# Editing a nanobody against the HMA domain of HMA4

Our target was the HMA domain of the putative cadmium/zinc-transporting ATPase HMA4 from Arabidopsis thaliana.

Target sequence: QKSYFDVLGICCTSEVPIIENILKSLDGVKEYSVIVPSRTVIVVHDSLLISPFQIAKALNEARLEAN

Starting nanobody, numbered sequentially along the chain: EVQLVESGGGVVQPGGSLRLSCAASGFTFDNLNSYWYRQAAGIERELIASISSGGRTTYVDSVKGRFTISRDNSENTMYLQMNSLRAEDTGLYYCARNGGVSIRDDDGGLIYFIYWGQGTLVTVSS

All the structures and binding effects that follow were computed rather than measured, and would need experimental confirmation.

## The binder's CDR loops

We began with G100L/I103V, in CDR3, which would probably compromise binding, according to the prediction. Neither the starting design nor this variant could be placed reliably on the target, so contacts offered no explanation.

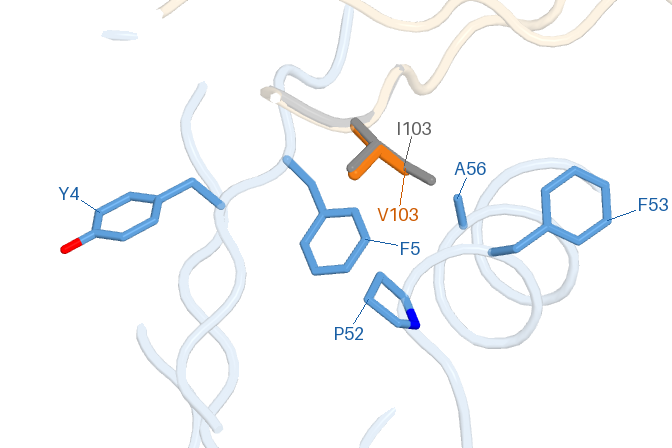
Binder edit I103V near target Phe5, Pro52 and Phe53, with the old side chain gray, the new one orange and target residues blue. Only one of the repeated predictions is pictured each time, with dashes for its possible hydrogen bonds; only those that persist from model to model count as bonds in the text.

Next we modelled G26L/F27Y/G99T, spanning CDR1 and CDR3, and it appeared to impair binding. Two flexible glycines acquired side chains, but the binder's position remained uncertain.

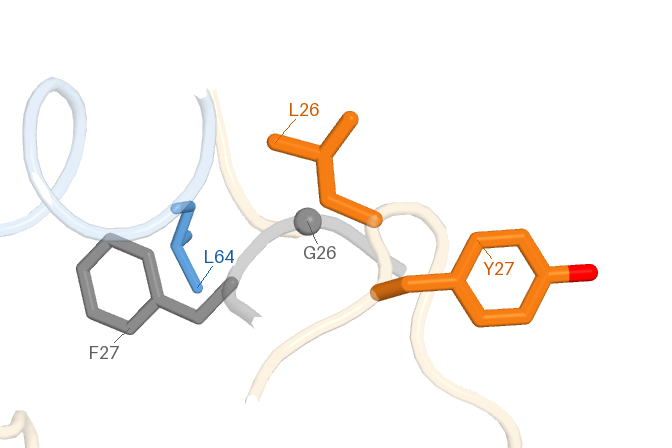
Binder edits F27Y/G26L near target Leu64, with the old binder laid onto the new pose.

L32V/I103V rendered the modelled binder less sticky toward the target. It shortened a greasy side chain in each of CDR1 and CDR3, again without a dependable pose to interpret. The starting design remained the parent sequence.

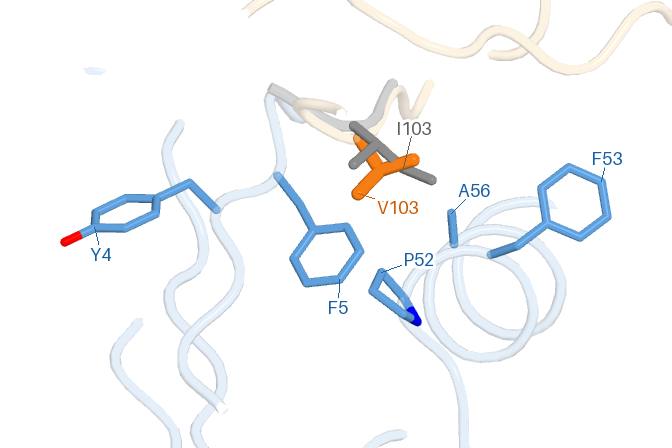
Binder edit I103V beside target Tyr4, Phe5, Phe53 and Ala56.

For T58D/G100P, the predicted strength of binding grew, and a clear pose emerged. Pro100, in CDR3, made a backbone-to-backbone hydrogen bond with target Leu8 and rested against target Leu64, while Asp58, in CDR2, made no consistent contact. Proline may have stiffened the loop into a useful shape, though the edits were never separated. This became the parent sequence.

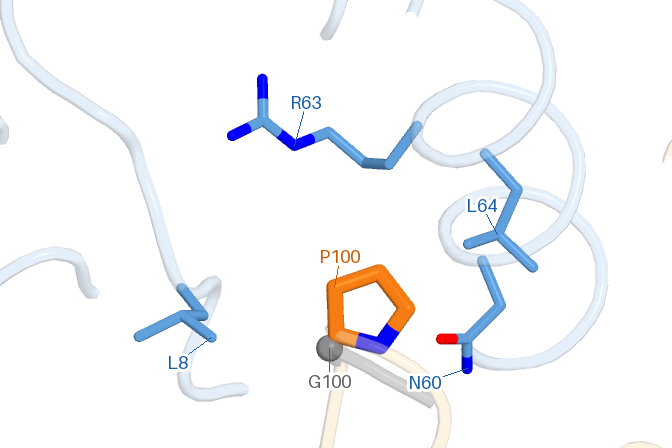
Binder edit G100P among target Leu8, Asn60, Arg63 and Leu64.

## CDR3 along the target's helix and strand

With P100S/F113V, predicted engagement of the target waned. Binder Ser100 kept the bond to target Leu8 and added hydrogen bonds to Asn60 and Arg63, but left Leu64. Binder Phe113 had covered Phe53, Ala56 and Lys57 on the target's helix, whereas valine reached only Ala56. The new polar contacts apparently could not repay the lost packing or rigidity.

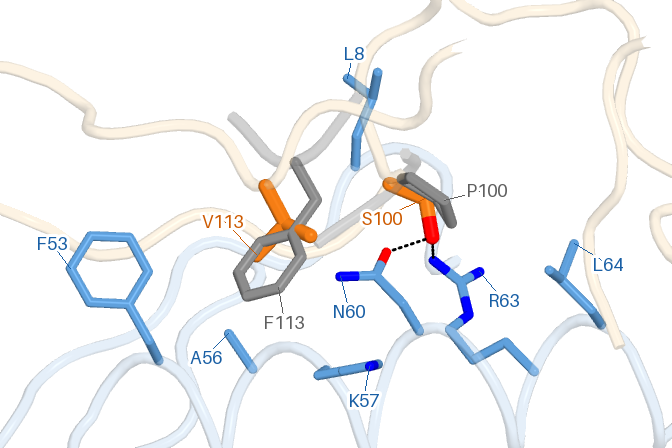
Binder edits P100S/F113V with target Leu8, Phe53, Ala56 and Asn60.

I111F/F113Y was predicted to make the nanobody bind about the same. Binder Ile111 had only grazed target Phe53, and phenylalanine found no lasting contact. Binder Tyr113 still lay against target Phe53 and Lys57, exchanging Ala56 for Asn60, which suggested that either aromatic ring suited the helix. Neither edit was kept here.

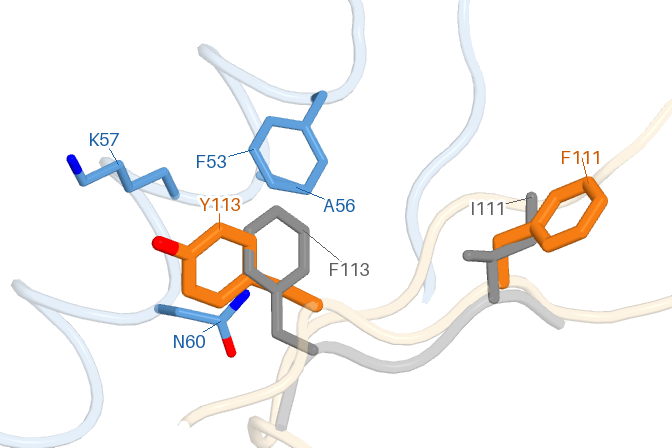
Binder edits F113Y/I111F with target Phe53, Lys57 and Asn60.

V101L/R104K, the prediction said, would probably compromise binding severely. Binder Val101 had nestled against target Val7, Leu59 and Asn60. Binder Arg104 had paired backbones with target Tyr4, formed a salt bridge with Asp6 and hydrogen-bonded to Thr40. Both edits looked conservative, yet no reliable pose survived. Perhaps leucine crowded the site, or lysine could not match arginine's spread of hydrogen bonds.

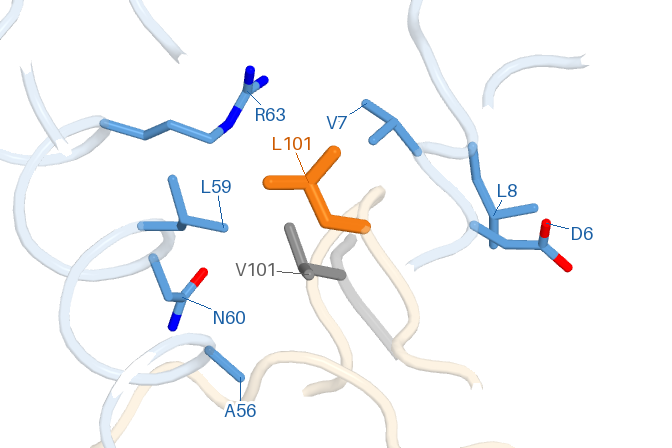
Binder edit V101L among target Val7, Leu59 and Asn60.

## CDR1, CDR3 and the target's loops

We then modelled L32R/Y112P/F113Y, which appeared to enhance binding. In CDR1, Leu32 had leaned on target Leu8, whereas Arg32 formed a salt bridge with target Glu65, as binder Arg97 now did too. Binder Tyr113 hydrogen-bonded to target Glu61, and binder Pro112 had no steady partner. Packing on target Leu64 was lost, so pairing charges around Glu65 plausibly outweighed that cost. All three edits entered the parent sequence.

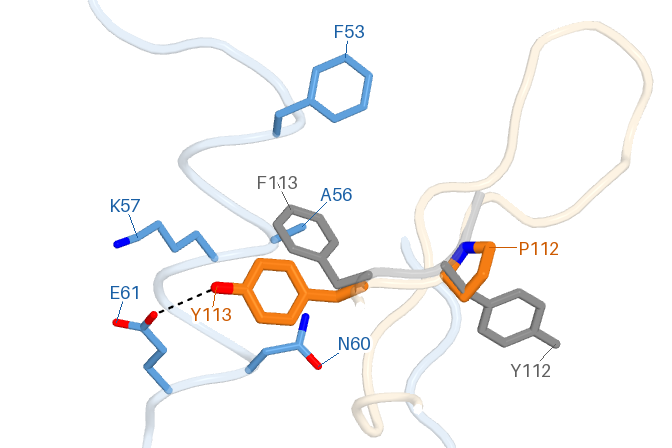
Binder edits F113Y/Y112P near target Lys57, Asn60 and Glu61.

P100V/R104D left the modelled binder far less sticky, with no trustworthy pose. Valine removed the proline ring that had touched target Glu65. Aspartate reversed the charge that had paired with target Asp6, making repulsion a likely contributor.

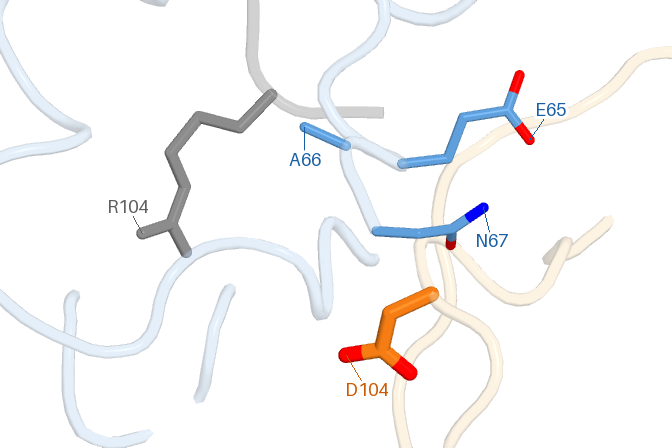
Binder edit R104D with target Glu65, Ala66 and Asn67, the old binder laid onto the new pose.

For R32L/P100G, computed binding strength shrank sharply, and the binder's placement became uncertain. Leucine could not supply the salt bridge to target Glu65, and glycine presumably loosened the stretch of CDR3 that had bonded to target Leu8.

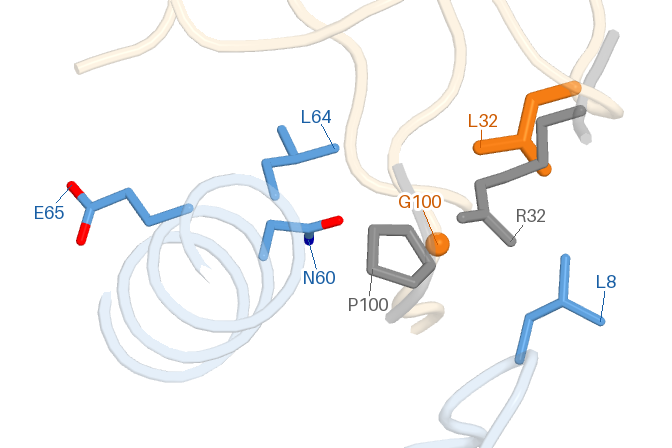
Binder edits P100G/R32L near target Leu8 and Glu65.

With D30S/N98E, predicted engagement intensified. Binder position 30, in CDR1, had no stable contact before or after, and in CDR3, Glu98 gave up the faint touch that Asn98 had made with target Glu65. However, binder Arg32 gained a hydrogen bond to the backbone of target Leu8, so the benefit may have been indirect. Both edits joined the parent sequence.

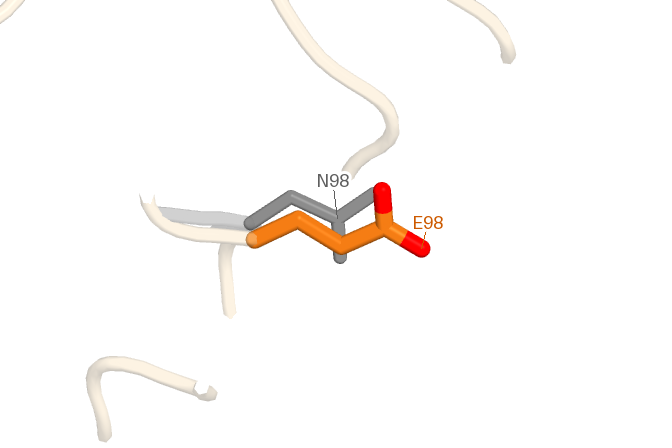
Binder edit N98E, with no target residue close enough to be drawn.

N31K/R32M was predicted to make the nanobody bind worse. Binder position 31 merely brushed target Glu65 either way. Binder Met32 still packed against target Leu8, but lost arginine's hydrogen bond there and its salt bridge to Glu65. A long, greasy side chain alone seemed insufficient.

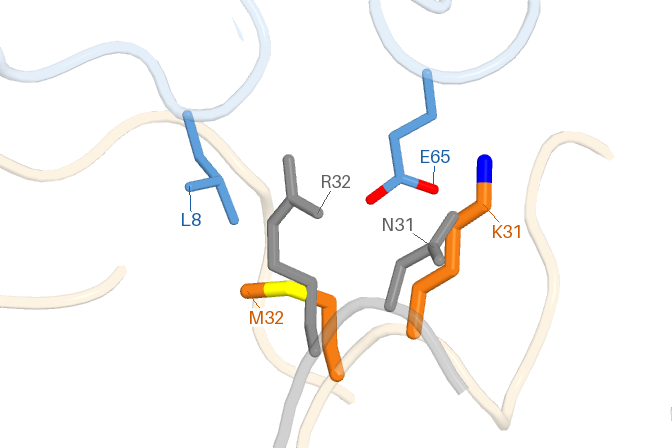
Binder edits R32M/N31K beside target Leu8 and Glu65.

## Around target Asp6 and Leu8

R32Y/S102E would, by the computation, probably compromise binding badly. Binder Ser102 had paired backbones with target Asp6, so glutamate may have brought like charges together, while tyrosine removed a positive partner for target Glu65. No dependable pose remained to check either idea.

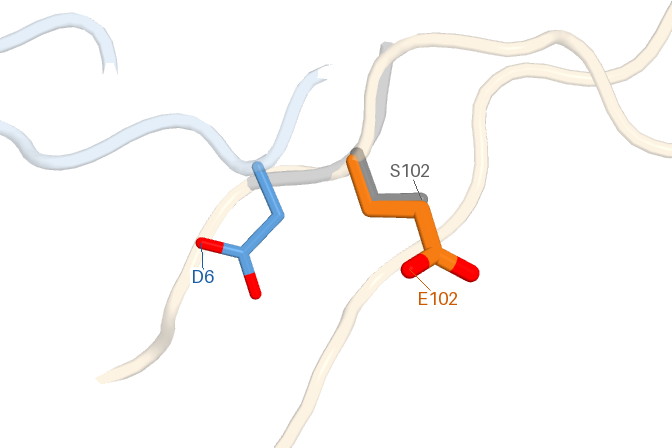
Binder edit S102E beside target Asp6.

When we modelled R32F/S102N/Y113H, it appeared to impair binding greatly. Binder Asn102 preserved the backbone bond to target Asp6. Binder Phe32 touched target Leu8 and Glu65 without arginine's polar bonds, and binder His113 kept target Asn60 but lost Phe53 and Lys57. Either loss could have mattered.

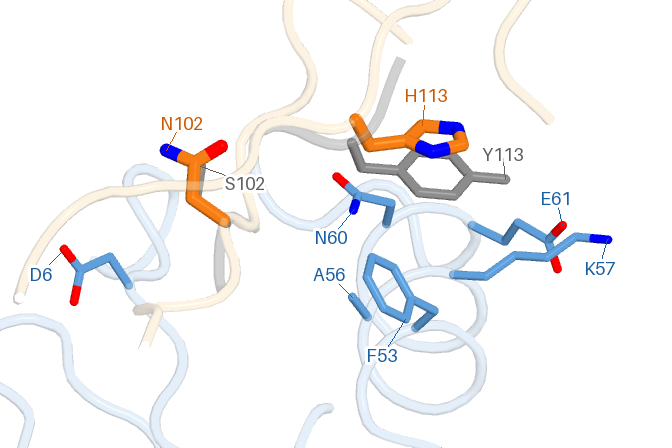
Binder edits Y113H/S102N with target Asp6, Phe53, Lys57 and Asn60.

P100R/S102L/R104K rendered the binder much less sticky in the prediction. All three positions retained their backbone pairing, and binder Arg100 even added hydrogen bonds and a salt bridge to target Glu15. But binder Lys104 lacked the salt bridge to target Asp6, and binder Arg32 lost its bond to target Leu8. Those losses, or the missing proline, may have outweighed the additions.

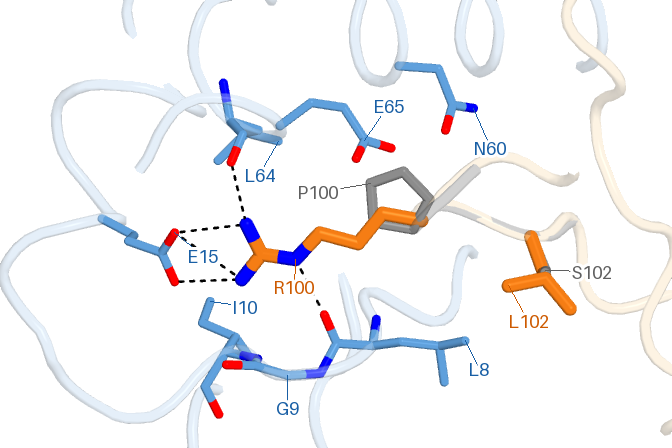
Binder edits P100R/S102L among target Leu8, Gly9, Glu15 and Glu65.

## The flanks of CDR3 and target Asn60

For R32L/P112Y/Y113F, predicted binding strength shrank steeply. This trial undid an earlier trio of edits. Binder Leu32 held no regular contact, binder Arg97 lost target Glu65, and binder Tyr115 lost its bond to the backbone of target Asn60. Binder Phe113 stayed on the helix and Tyr112 had no steady contact, so the lost polar network seemed the likelier cause.

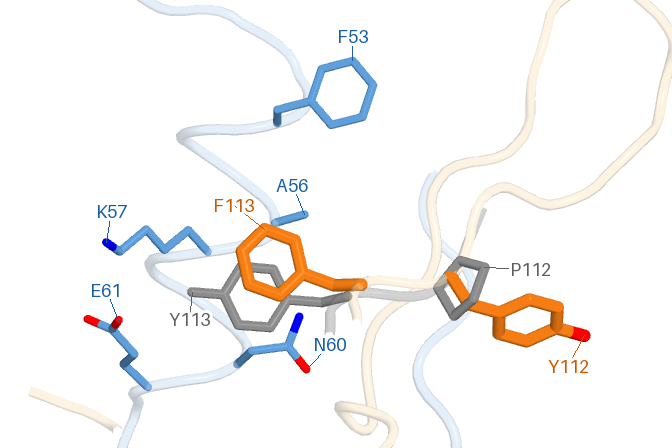
Binder edits Y113F/P112Y near target Phe53, Lys57 and Asn60.

With R32L/P100G/I114P, computed engagement waned dramatically, and the pose was no longer reliable. Binder Ile114 had made no persistent contact. Since R32L/P100G had already fared very poorly, we could not tell what the new proline contributed.

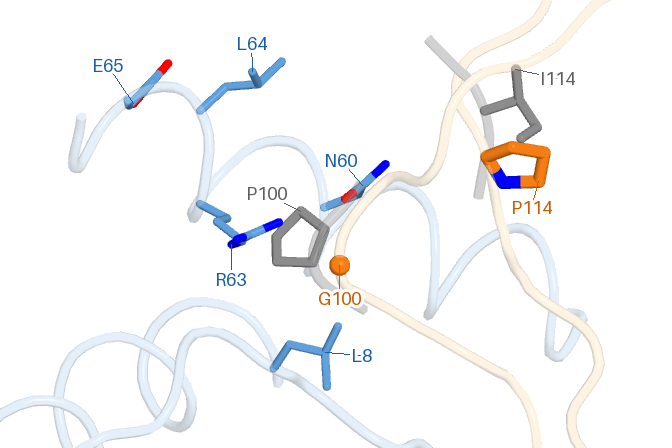
Binder edits P100G/I114P near target Leu8, Asn60 and Glu65.

G99D/Y115S was predicted to make the nanobody bind far worse. Binder Asp99 gained a hydrogen bond to target Asn60, but binder Ser115 scarcely reached that residue, which tyrosine had both packed against and bonded to. Binder Arg97 lost target Glu65 and binder Arg32 lost target Leu8, perhaps because the added negative charge disturbed the arginines.

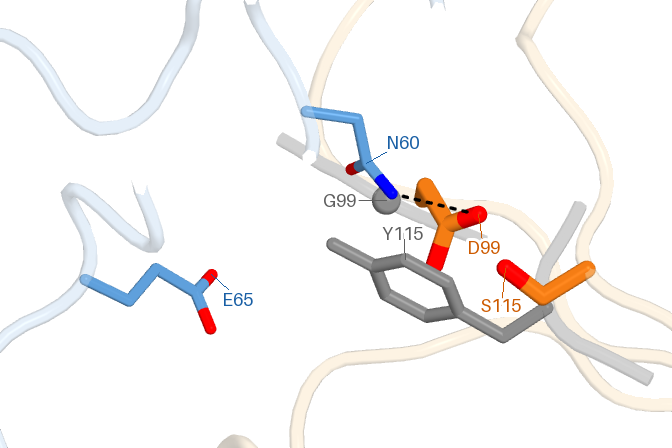
Binder edits Y115S/G99D beside target Asn60 and Glu65.

G99Y/V101M/S102A would probably compromise binding heavily, the prediction indicated. Binder Gly99 had just skimmed target Asn60, and binder Val101 had fitted against target Phe5, Val7 and Leu59. Alanine could in principle keep the backbone bond to target Asp6, so crowding by the larger residues was plausible, but no clear pose remained to confirm it.

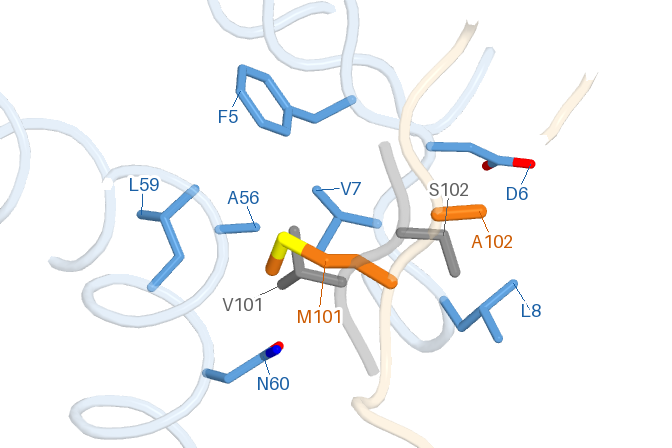
Binder edits V101M/S102A among target Phe5, Asp6, Val7 and Leu59.

## The whole interface

The best design carried D30S/L32R/T58D/N98E/G100P/Y112P/F113Y. It was predicted to bind far better than the start, with moderate confidence in its interface.

Final sequence: EVQLVESGGGVVQPGGSLRLSCAASGFTFSNRNSYWYRQAAGIERELIASISSGGRTDYVDSVKGRFTISRDNSENTMYLQMNSLRAEDTGLYYCAREGPVSIRDDDGGLIPYIYWGQGTLVTVSS

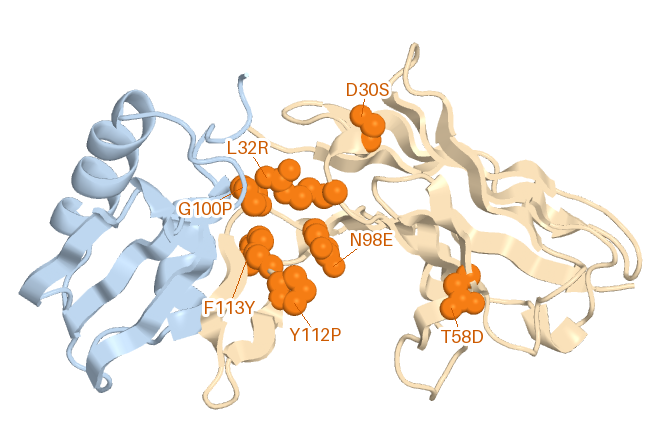
The final complex, with the target pale blue, the binder pale orange and side chains that differ from the start as orange spheres.

So what did this target want? The predictions favored a CDR3 whose backbone paired with target Leu8, Asp6 and Tyr4, through a rigid Pro100, a small Ser102 and a positive Arg104. Between those, the binder's branched, hydrophobic Val101 and Ile103 packed against the target's strand and helix. The predictions also favored binder arginines at 32 and 97 facing target Glu65, and phenylalanine or tyrosine at 113 with tyrosine at 115 along the helix.

They disfavored designs that gave up binder Arg32, Pro100 or Arg104, enlarged 101 or 102, shrank 113 or 115, or put an acid at 99, 102 or 104. Because the edits always came in groups, each of these preferences remained an inference.